The target is a bacterial polymerase beta nucleotidyltransferase domain-containing protein.

Target sequence: MRIMSQDIRAYLSESMQSDLNKVLSVLEKYDAEKVIVYGSVARGDYKDESDLDICVEGLDNEYFFMALAECMMASEHSVSMTDMSNASGYFRERILRKGKTVYERNRFEKRSGIRAGESEQSV

Starting antibody Fv, with VH and VL each numbered sequentially: VH: QVQLVQSGAEVKKPGSSVKVSCKASGYTSTDYLMNWVRQAPGQGLEYLGIIIAKIGIANYNEKFKGRVTITADKSTSTAYMELSSLRSEDTAVYYCARDIIGRDDPGPGLDVWGQGTMVTVSS VL: DVVMTQSPLSLPVTLGQPASISCRSSQSLVHSDGKTALYWFQQRPGQSPRRLIYQVSNRASGVPDRFSGSGSGTDFTLKISRVEAEDVGVYYCMQSDKLPLTFGQGTKLEIK

Backbone model:
């Protein structure tokens, strides 16, 4: 699991932190490269009923629907998820400027196309 | 305990549309996925698509792209599948199948099925 | 799309004898969490399909213990240790690792 930003950790309630951790576990399972929180949670002015707004990078398109579904089922807060490749214009610029990166795959080689239980094999 | 009850059989002309309903009865759980599968007479099972009932977002088998629309009405616990531009080869029994995604499931498991809706497309 | 290939497609069996159905996927069904998204369904004549086995080897509620599933990666097997008359029907494997969900062609089990 990657390190969450200290700025966000300083103001997350226990319930929002728990839900964010569950969402991050799902997205790591699907081999996402980067996760950005935006909206009220990123600003720190959210309420208990606020959505957890996230943008993902490096999530294979074939997994996006199920990853979203699992995030929503795991979290008590409503989850809104956008792929950065589908974000455009002013919306994209705001995510890039105002969003808080909460997960990024560091030190790992990109493993797209490889799953748990599959291994390079010698011949 | 949980049952999925589908709308009745339909006879349609080529080029028309059909909309099949699937109502969940006997449970009040809020977060589920509804899948649609069809079976032509004497043939195997073919997947149409899935909806996240809570937010109304659907994913479609690309084979049916542009002809199939899946929707949900949360207030009535009812999902719908509409197939347009009907052809004789669309004659089939159409099933809805529910899934609840948990941490232990790698994907939709189709644990509860509706009784099926026969759609006959003939001149 | 992940292609699922069943064999045999027709399986006549004598009552009380074992039956075995093979399913092969065109790619690994091992999900990123290490679990394998392979399922078996039974469709009795005139009925909706019902789930028999989930995640390769786990019997669904109410499924008799004469049904067992096994396999790994891309090769999977459904076994019935002693076929009973109520086992007549069509059996399907399914993968749910990737959308769209895909099924094997079906194996029709009949009593000789």
């Amino acid at each position: 699991m990657r390190i969450m930003s200290q700025d966000i950790r300083a103001y997350l309630s226990e319930s929002m932190q728990s839900d964010l951790n569950k969402v991050l576990s799902v997205l790591e399972k699907y081999d996402a490269e980067k996760v950005i929180v935006y909206g009220s949670v990123a600003r720190g002015d959210y309420k208990d009923e606020s959505d957890l707004d996230i943008c993902v990078e490096g999530l294979d398109n074939e997994y996006f629907f199920m990853a979203l579904a699992e995030c929503m089922m795991a979290s008590e807060h409503s989850v809104s998820m956008t792929d950065m490749s589908n974000a455009s214009g002013y919306f994209r610029e705001r995510i890039l400027r105002k969003g808080k990166t909460v997960y990024e795959r560091n030190r790992f080689e990109k493993r797209s196309g490889i799953r748990a239980g599959e291994s390079e094999q010698s011949v | 305990q949980v049952q999925l009850v589908q709308s009745g059989a339909e006879v349609k002309k080529p080029g028309s549309s059909v909309k099949v309903s699937c109502k969940a009865s006997g449970y009040t759980s809020t977060d589920y996925l509804m899948n649609w599968v069809r079976q032509a007479p004497g043939q195997g099972l073919e997947y149409l698509g899935i909806i996240i009932a809570k937010i109304g977002i659907a994913n479609y088998n690309e084979k049916f792209k542009g002809r199939v629309t899946i929707t949900a009405d949360k207030s009535t616990s009812t999902a719908y599948m509409e197939l347009s531009s009907l052809r004789s080869e669309d004659t089939a029994v159409y099933y809805c199948a529910r899934d609840i995604i948990g941490r232990d499931d790698p994907g939709p498991g189709l644990d509860v099925w509706g009784q099926g809706t026969m759609v006959t497309v003939s001149s | 799309d992940v292609v699922m290939t069943q064999s045999p497609l027709s399986l006549p069996v004598t009552l009380g004898q074992p039956a075995s159905i093979s399913c092969r996927s065109s790619q690994s069904l091992v999900h990123s969490d290490g679990k394998t998204a392979l399922y078996w369904f039974q469709q009795r004549p005139g009925q909706s399909p019902r789930r028999l086995i989930y995640q390769v080897s786990n019997r669904a509620s109410g499924v008799p213990d004469r049904f067992s599933g096994s396999g790994s990666g891309t090769d999977f097997t459904l076994k019935i240790s002693r076929v009973e008359a109520e086992d007549v029907g069509v059996y399907y494997c399914m993968q749910s690792d990737k959308l769209p969900l895909t099924f094997g062609q079906g194996t029709k089990l009949e009593i000789k």

All structures and binding effects below are computed predictions, so don't read them as experimental results.

Predicted outcome of VH D31->N: it stabilizes the complex with the target. In the starting design, this CDR-H1 aspartate rests against target M73. Asparagine keeps that contact and adds a hydrogen bond to the backbone of target M72, while VH I55 picks up target L68. The amide is about the same size as the carboxylate but can donate a hydrogen bond, which probably explains the gain. This candidate becomes the template.

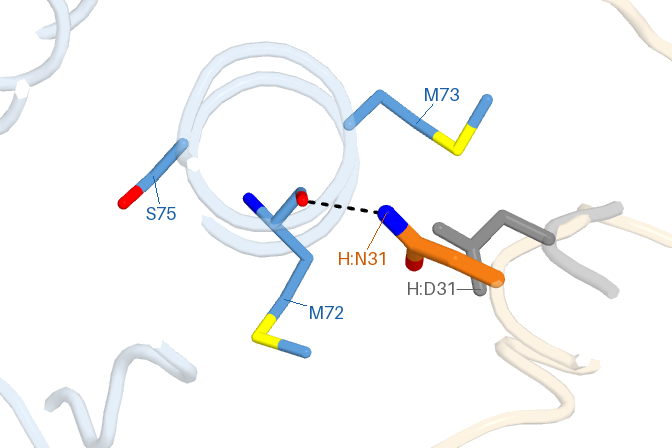
VH D31->N beside target M72, M73 and S75, with the old side chain in gray, the new one in orange and target residues in blue. In every panel, a dashed line is a polar contact in that particular model; some don't hold up in repeat predictions, and the text doesn't count them.

VH I52->R, within CDR-H2, is predicted to strongly disfavor binding. The isoleucine sits against target F65, L68, A69 and M72, a nonpolar helical surface. With arginine, the complex can't be modelled reliably, so there are no new contacts to interpret. A long, charged side chain is presumably a poor match for such a greasy patch. The template keeps its isoleucine.

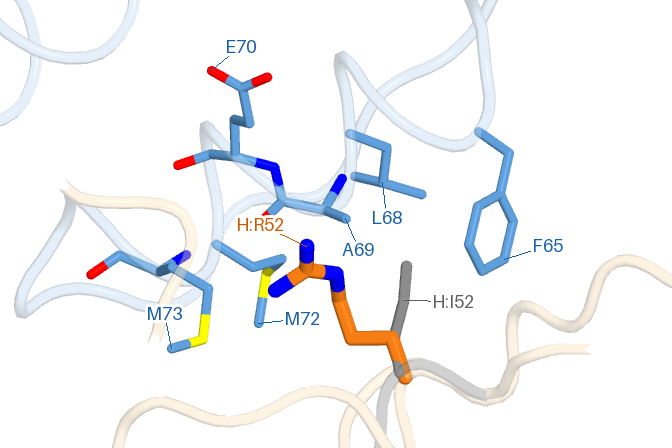
VH I52->R laid onto the template's pose, with target F65, L68, A69 and M72 among the residues shown.

Introduced into this binder, VH P108->Y is a predicted setback for binding. Both proline and tyrosine touch target M66 from CDR-H3, but the antibody settles differently: VL S32 meets target K29 and VL D97 meets target Y63, while VH I55 loses target L68. The larger ring, or the loss of proline's backbone constraint, may cause that movement. The mutation is dropped.

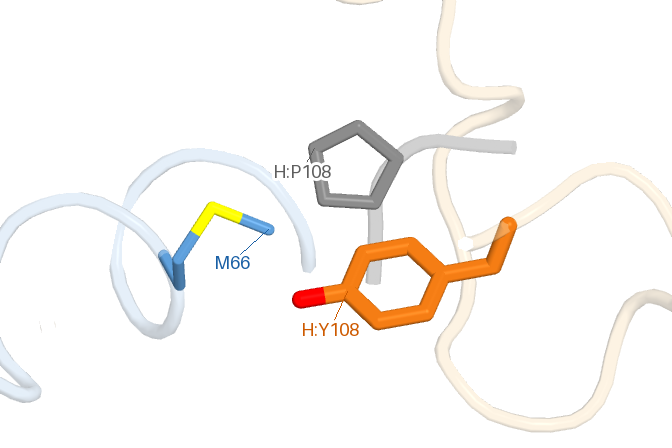
VH P108->Y next to target M66.

For the VH L33->F/VL D97->K candidate, we'd expect binding to be much weaker than the template's. Phenylalanine reaches target M66 in addition to the leucine's partner, A69, and lysine lies against target Y63, which the aspartate only grazed. The pose moves, giving VL S32 a hydrogen bond to the backbone of target E28 but breaking the one from VH N31 to target M72. Extra bulk may be displacing the antibody, though this pair can't tell us which mutation is responsible. Neither is kept.

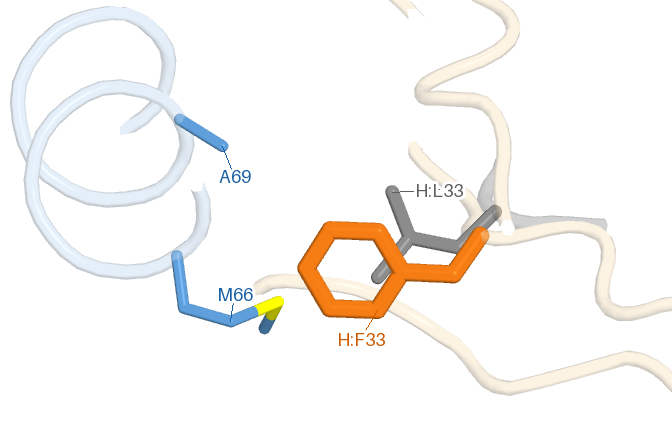
VH L33->F near target M66 and A69, with the old binder laid onto the new pose.

VH D105->N on the target: a probable wash, by prediction. The CDR-H3 aspartate only brushes target K29, and asparagine is similarly marginal against target K29 and E70. The negative charge seems to contribute little from this peripheral spot, and the template stays as it is.

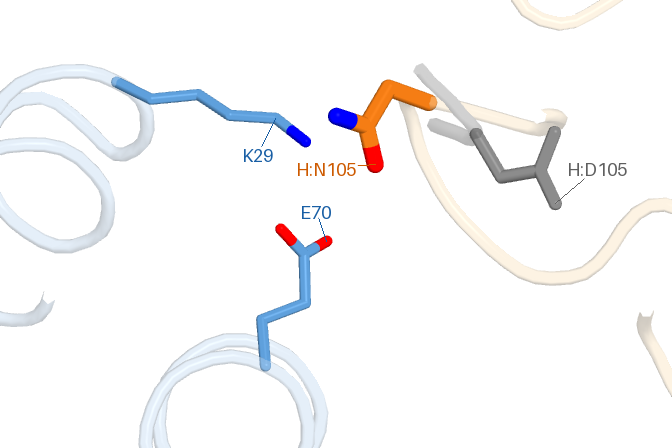
VH D105->N with target K29 and E70.

The VL D33->N/VL K98->A change is predicted to hurt binding. In the template, VL D33 forms a salt bridge with target K29, while VL K98 forms one with target E62 and also leans on target Y63. Asparagine still touches target K29 but has no charge to pair with it, and alanine makes no lasting contact. The antibody shifts, and VH I55 leaves target L68. Lost charge pairing is the likely cost, although the two contributions can't be separated. Both charged residues stay.

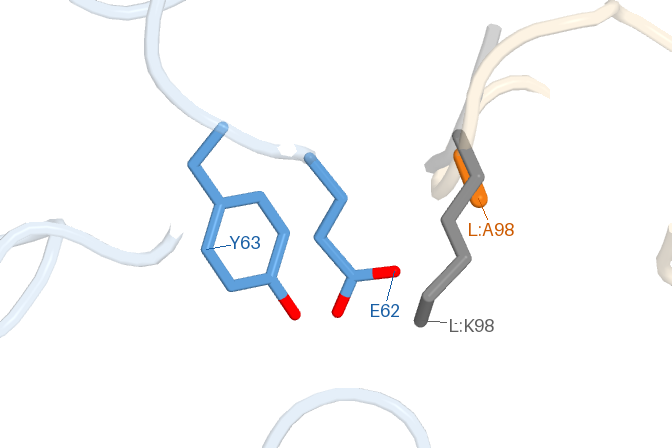
VL K98->A with target E62 and Y63.

Computed outcome of VH I50->E: it greatly destabilizes the complex. This CDR-H2 isoleucine lies against the ring of target F65, and the glutamate candidate yields no trustworthy bound structure. A reasonable guess is that a carboxylate would have to shed its water there, with nothing in return from the phenyl ring. The template is unchanged.

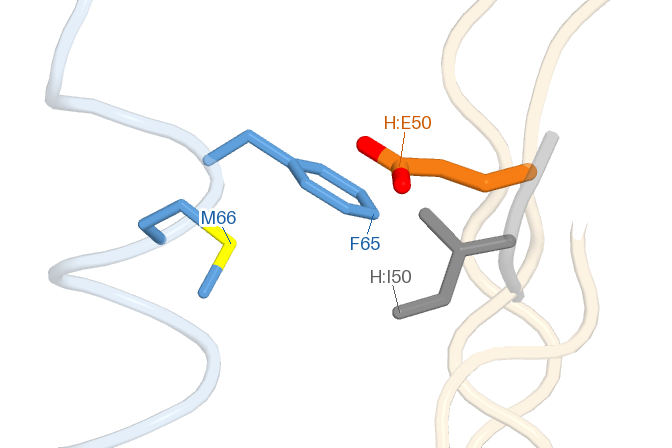
VH I50->E near target F65 and M66.

VH Y32->D/VH G107->Y, within the antibody's binding loops, disfavors binding in the prediction. Neither residue at VH 32 holds a contact with the target. The glycine just reaches target M66, whereas its much larger replacement finds no stable partner. As the pose changes, VH N31 loses its hydrogen bond to target M72 and VH L33 comes off target A69. That suggests an indirect effect on loop shape from either mutation or both, and the pair is set aside.

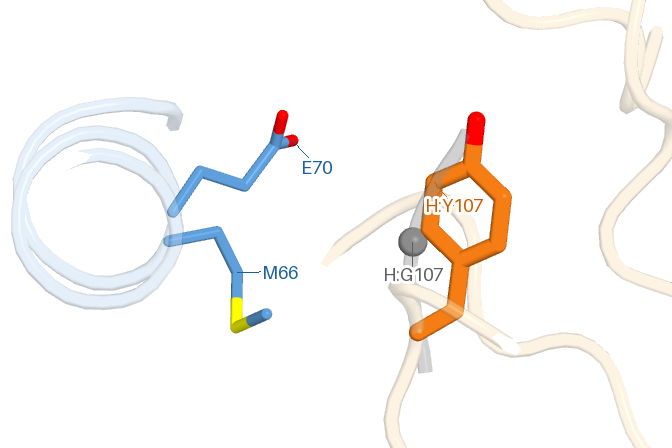
VH G107->Y with target M66 and E70.

Placed in the template, VH D105->R is a modelled setback for binding. Arginine skims target K29 and E70, just as asparagine did, so the contacts don't explain the difference. Since simply removing the negative charge was tolerated, the trouble may be added length or a positive charge near target K29. Aspartate stays.

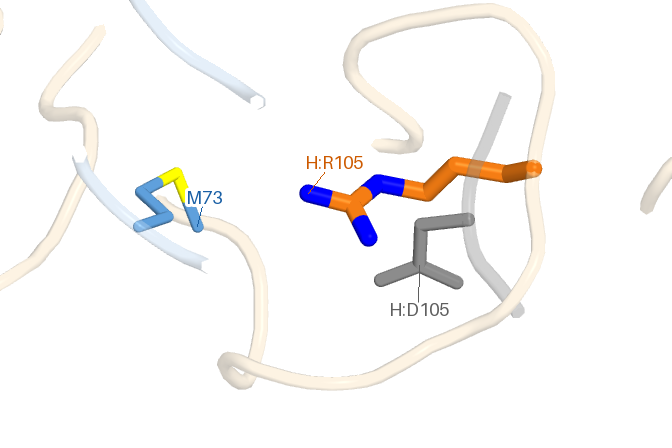
VH D105->R with target M73.

For the VH N31->L candidate, we'd expect weaker binding than the template's. Leucine gives up both the hydrogen bond to target M72 and the contact with target M73. In the shifted pose, VH I52 and I55 lose target L68, and VH K54 loses target M72. A new backbone hydrogen bond between VH D105 and target K29, plus contact between VL H31 and target Y63, apparently can't compensate. Asparagine now outranks both aspartate and leucine here, which points to its hydrogen bond donor as the useful feature, and it is retained.

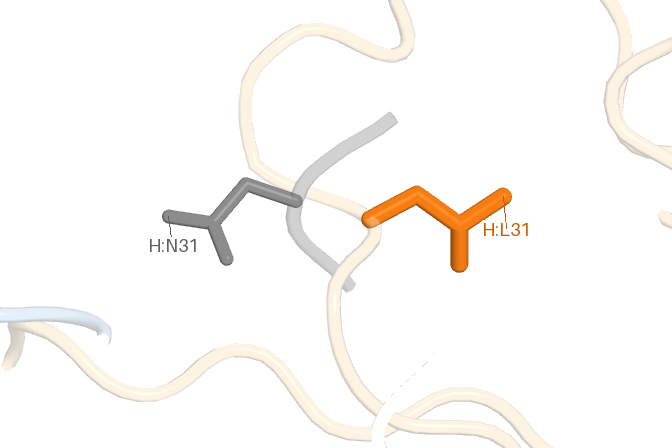
VH N31->L, with the old binder laid onto the new pose and no target residue close enough to draw.

VH K54->H on the target: probable impairment, as modelled. The CDR-H2 lysine lies against target M72, which histidine hardly reaches. The antibody moves, again bringing VH D105 to target K29 and VL H31 to target Y63, but pulling VH L33 off target A69 and VH I52 and I55 off target L68. Lysine's flexible hydrocarbon stem may fit the methionine better than a short, rigid ring does. The template keeps lysine.

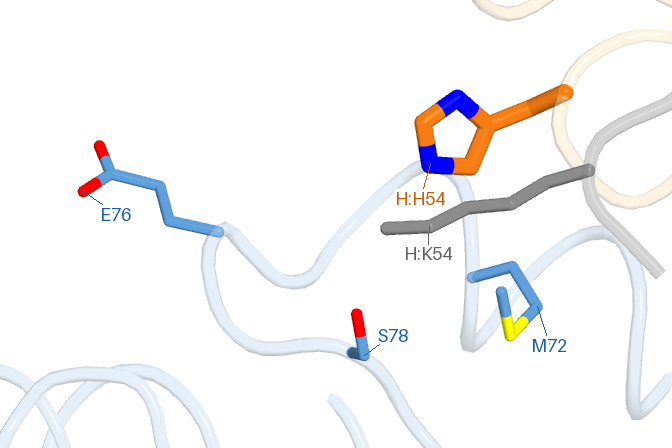
VH K54->H with target M72, E76 and S78.

The VH I52->W change is expected to hurt binding. Tryptophan keeps target A69 and M72 but loses the isoleucine's contacts with target F65 and L68. The surrounding interface rearranges: VH L33 trades target A69 for M66, VH I57 reaches target L68, and VL D97 reaches target Y63. Meanwhile, target M72 loses both the VH N31 hydrogen bond and its contact with VH K54. Taken with the arginine result, this suggests the site needs a compact shape as well as nonpolar character. Isoleucine stays again.

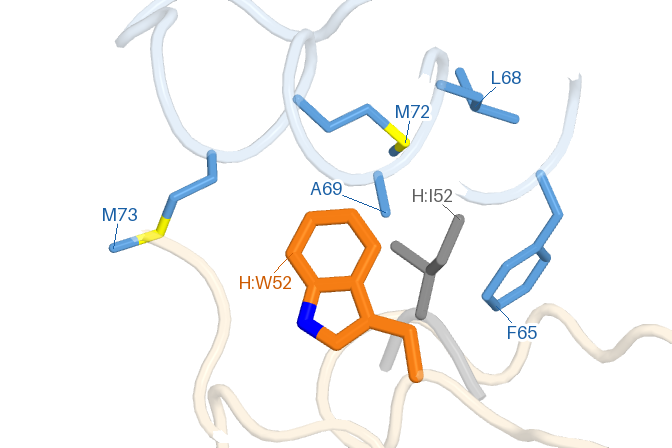
VH I52->W among target F65, L68, A69, M72 and M73.

Predicted outcome of VH Y32->M/VH I101->T: the pair destabilizes the complex. Methionine, like the tyrosine before it, has no persistent partner on the target. Threonine sits against target E70, where the isoleucine only grazed target M73. With the change in pose, VL H31 and D97 gain target Y63, but VH I52 loses target L68, and both the VH N31 hydrogen bond and the VH K54 contact with target M72 disappear. Either mutation could be disturbing how the VH loops support one another. Neither is carried forward.

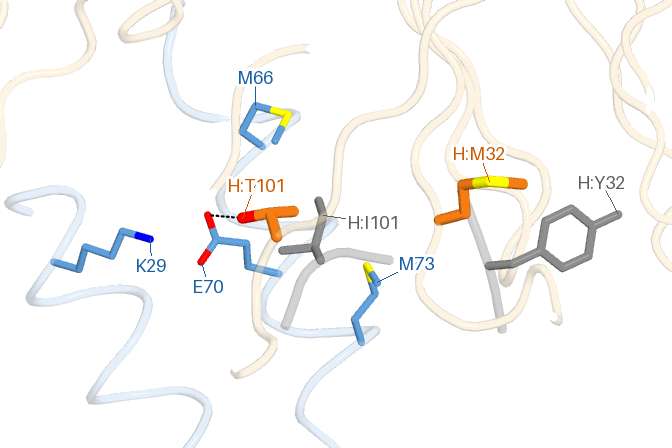
VH Y32->M/VH I101->T with target K29, M66, E70 and M73.

VH R103->H/VL D97->K, within CDR-H3 and CDR-L3, is predicted to favor binding. The arginine had only a glancing contact with target K22, and histidine has no steady one. At VL 97, both residues merely brush target Y63. Elsewhere, VL S32 gains a hydrogen bond to D31 in a target loop, and VH I55 lets go of target L68. Removing a positive charge near target K22 might help, but the direct contacts explain little, and neither mutation can take the credit alone. Both go into the new template.

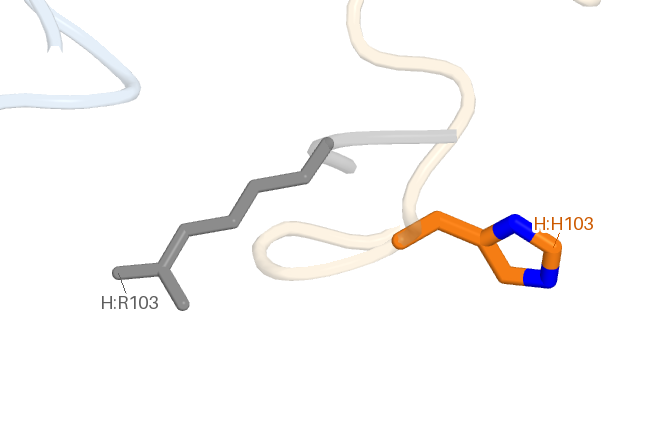
VH R103->H, with the old binder laid onto the new pose and no target residue near enough to show.

Introduced into this template, VH L33->Y is a major predicted setback for binding. Leucine rests on target A69 and M73, whereas tyrosine contacts target M66 instead. VH I52 and K54 pick up target M73 while losing target L68 and M72, respectively. VH I57 gains target L68, and the VH N31 hydrogen bond breaks. Both candidates with an aromatic ring at VH 33 lose that bond and fare far worse, so the ring is probably too bulky here. It also makes phenylalanine the likelier culprit in the earlier pair. Leucine is retained.

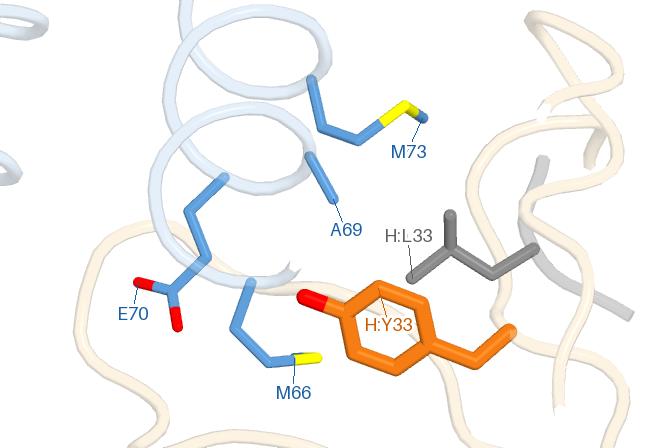
VH L33->Y with target M66, A69, E70 and M73.

For the VL A37->Y candidate, we'd expect binding to be stronger than the template's. The CDR-L1 alanine makes no sustained contact, while tyrosine both lies against target K29 and hydrogen bonds to it. Tyrosine plausibly suits a lysine because its ring can cover the hydrocarbon stem while its hydroxyl offers a polar partner. VL H31 also gains target Y63. In exchange, VH N31 loses its contact with target M73, and VL S32 loses its hydrogen bond to the backbone of target K29. The mutation is kept.

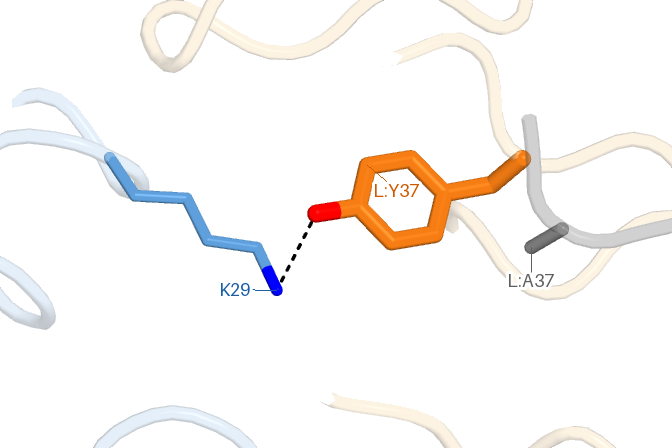
VL A37->Y beside target K29.

The best design overall is VH D31->N/VH R103->H/VL A37->Y/VL D97->K. It is predicted to bind far better than the start, and its interface is modelled with confidence.

Final sequence: VH: QVQLVQSGAEVKKPGSSVKVSCKASGYTSTNYLMNWVRQAPGQGLEYLGIIIAKIGIANYNEKFKGRVTITADKSTSTAYMELSSLRSEDTAVYYCARDIIGHDDPGPGLDVWGQGTMVTVSS VL: DVVMTQSPLSLPVTLGQPASISCRSSQSLVHSDGKTYLYWFQQRPGQSPRRLIYQVSNRASGVPDRFSGSGSGTDFTLKISRVEAEDVGVYYCMQSKKLPLTFGQGTKLEIK

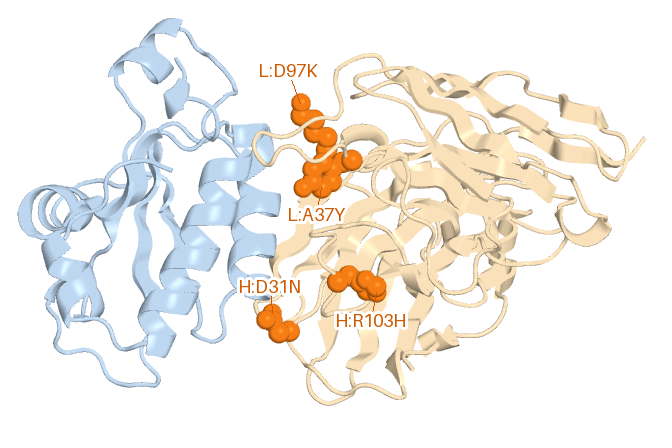
The whole final complex, with the target in pale blue, the binder in pale orange and side chains that differ from the start as orange spheres.

For this target, the predictions favor compact, mostly nonpolar side chains over the helical surface formed by target F65, M66, L68, A69, M72 and M73. VH L33, I50, I52 and P108 cover much of it, joined by VH I57, VH N59 and VL L99, which were not varied. At target M72, they favor a small hydrogen bond donor, VH N31, for the backbone and a flexible side chain, VH K54, for packing.

Around target K29, D31, E62 and Y63, the preference is for polar and aromatic partners. That means tyrosine at VL 37 against target K29, serine at VL 32 for target D31, and histidine at VL 31 against target Y30 and Y63. VL D33 and K98 supply charges complementary to target K29 and E62, although only the K98 salt bridge appears in the final model. VH H103 and VL K97 are favored as a pair, for reasons that remain unclear.

The predictions argue against charges at VH 50 or 52, aromatic rings at VH 33, 52, 54 or 108, arginine at VH 105, and removing the VL 33 and 98 charges together. Check the whole interface after each mutation, too: several weaker-ranked candidates gain new contacts while loosening the modelled hold of VH on target L68 and M72.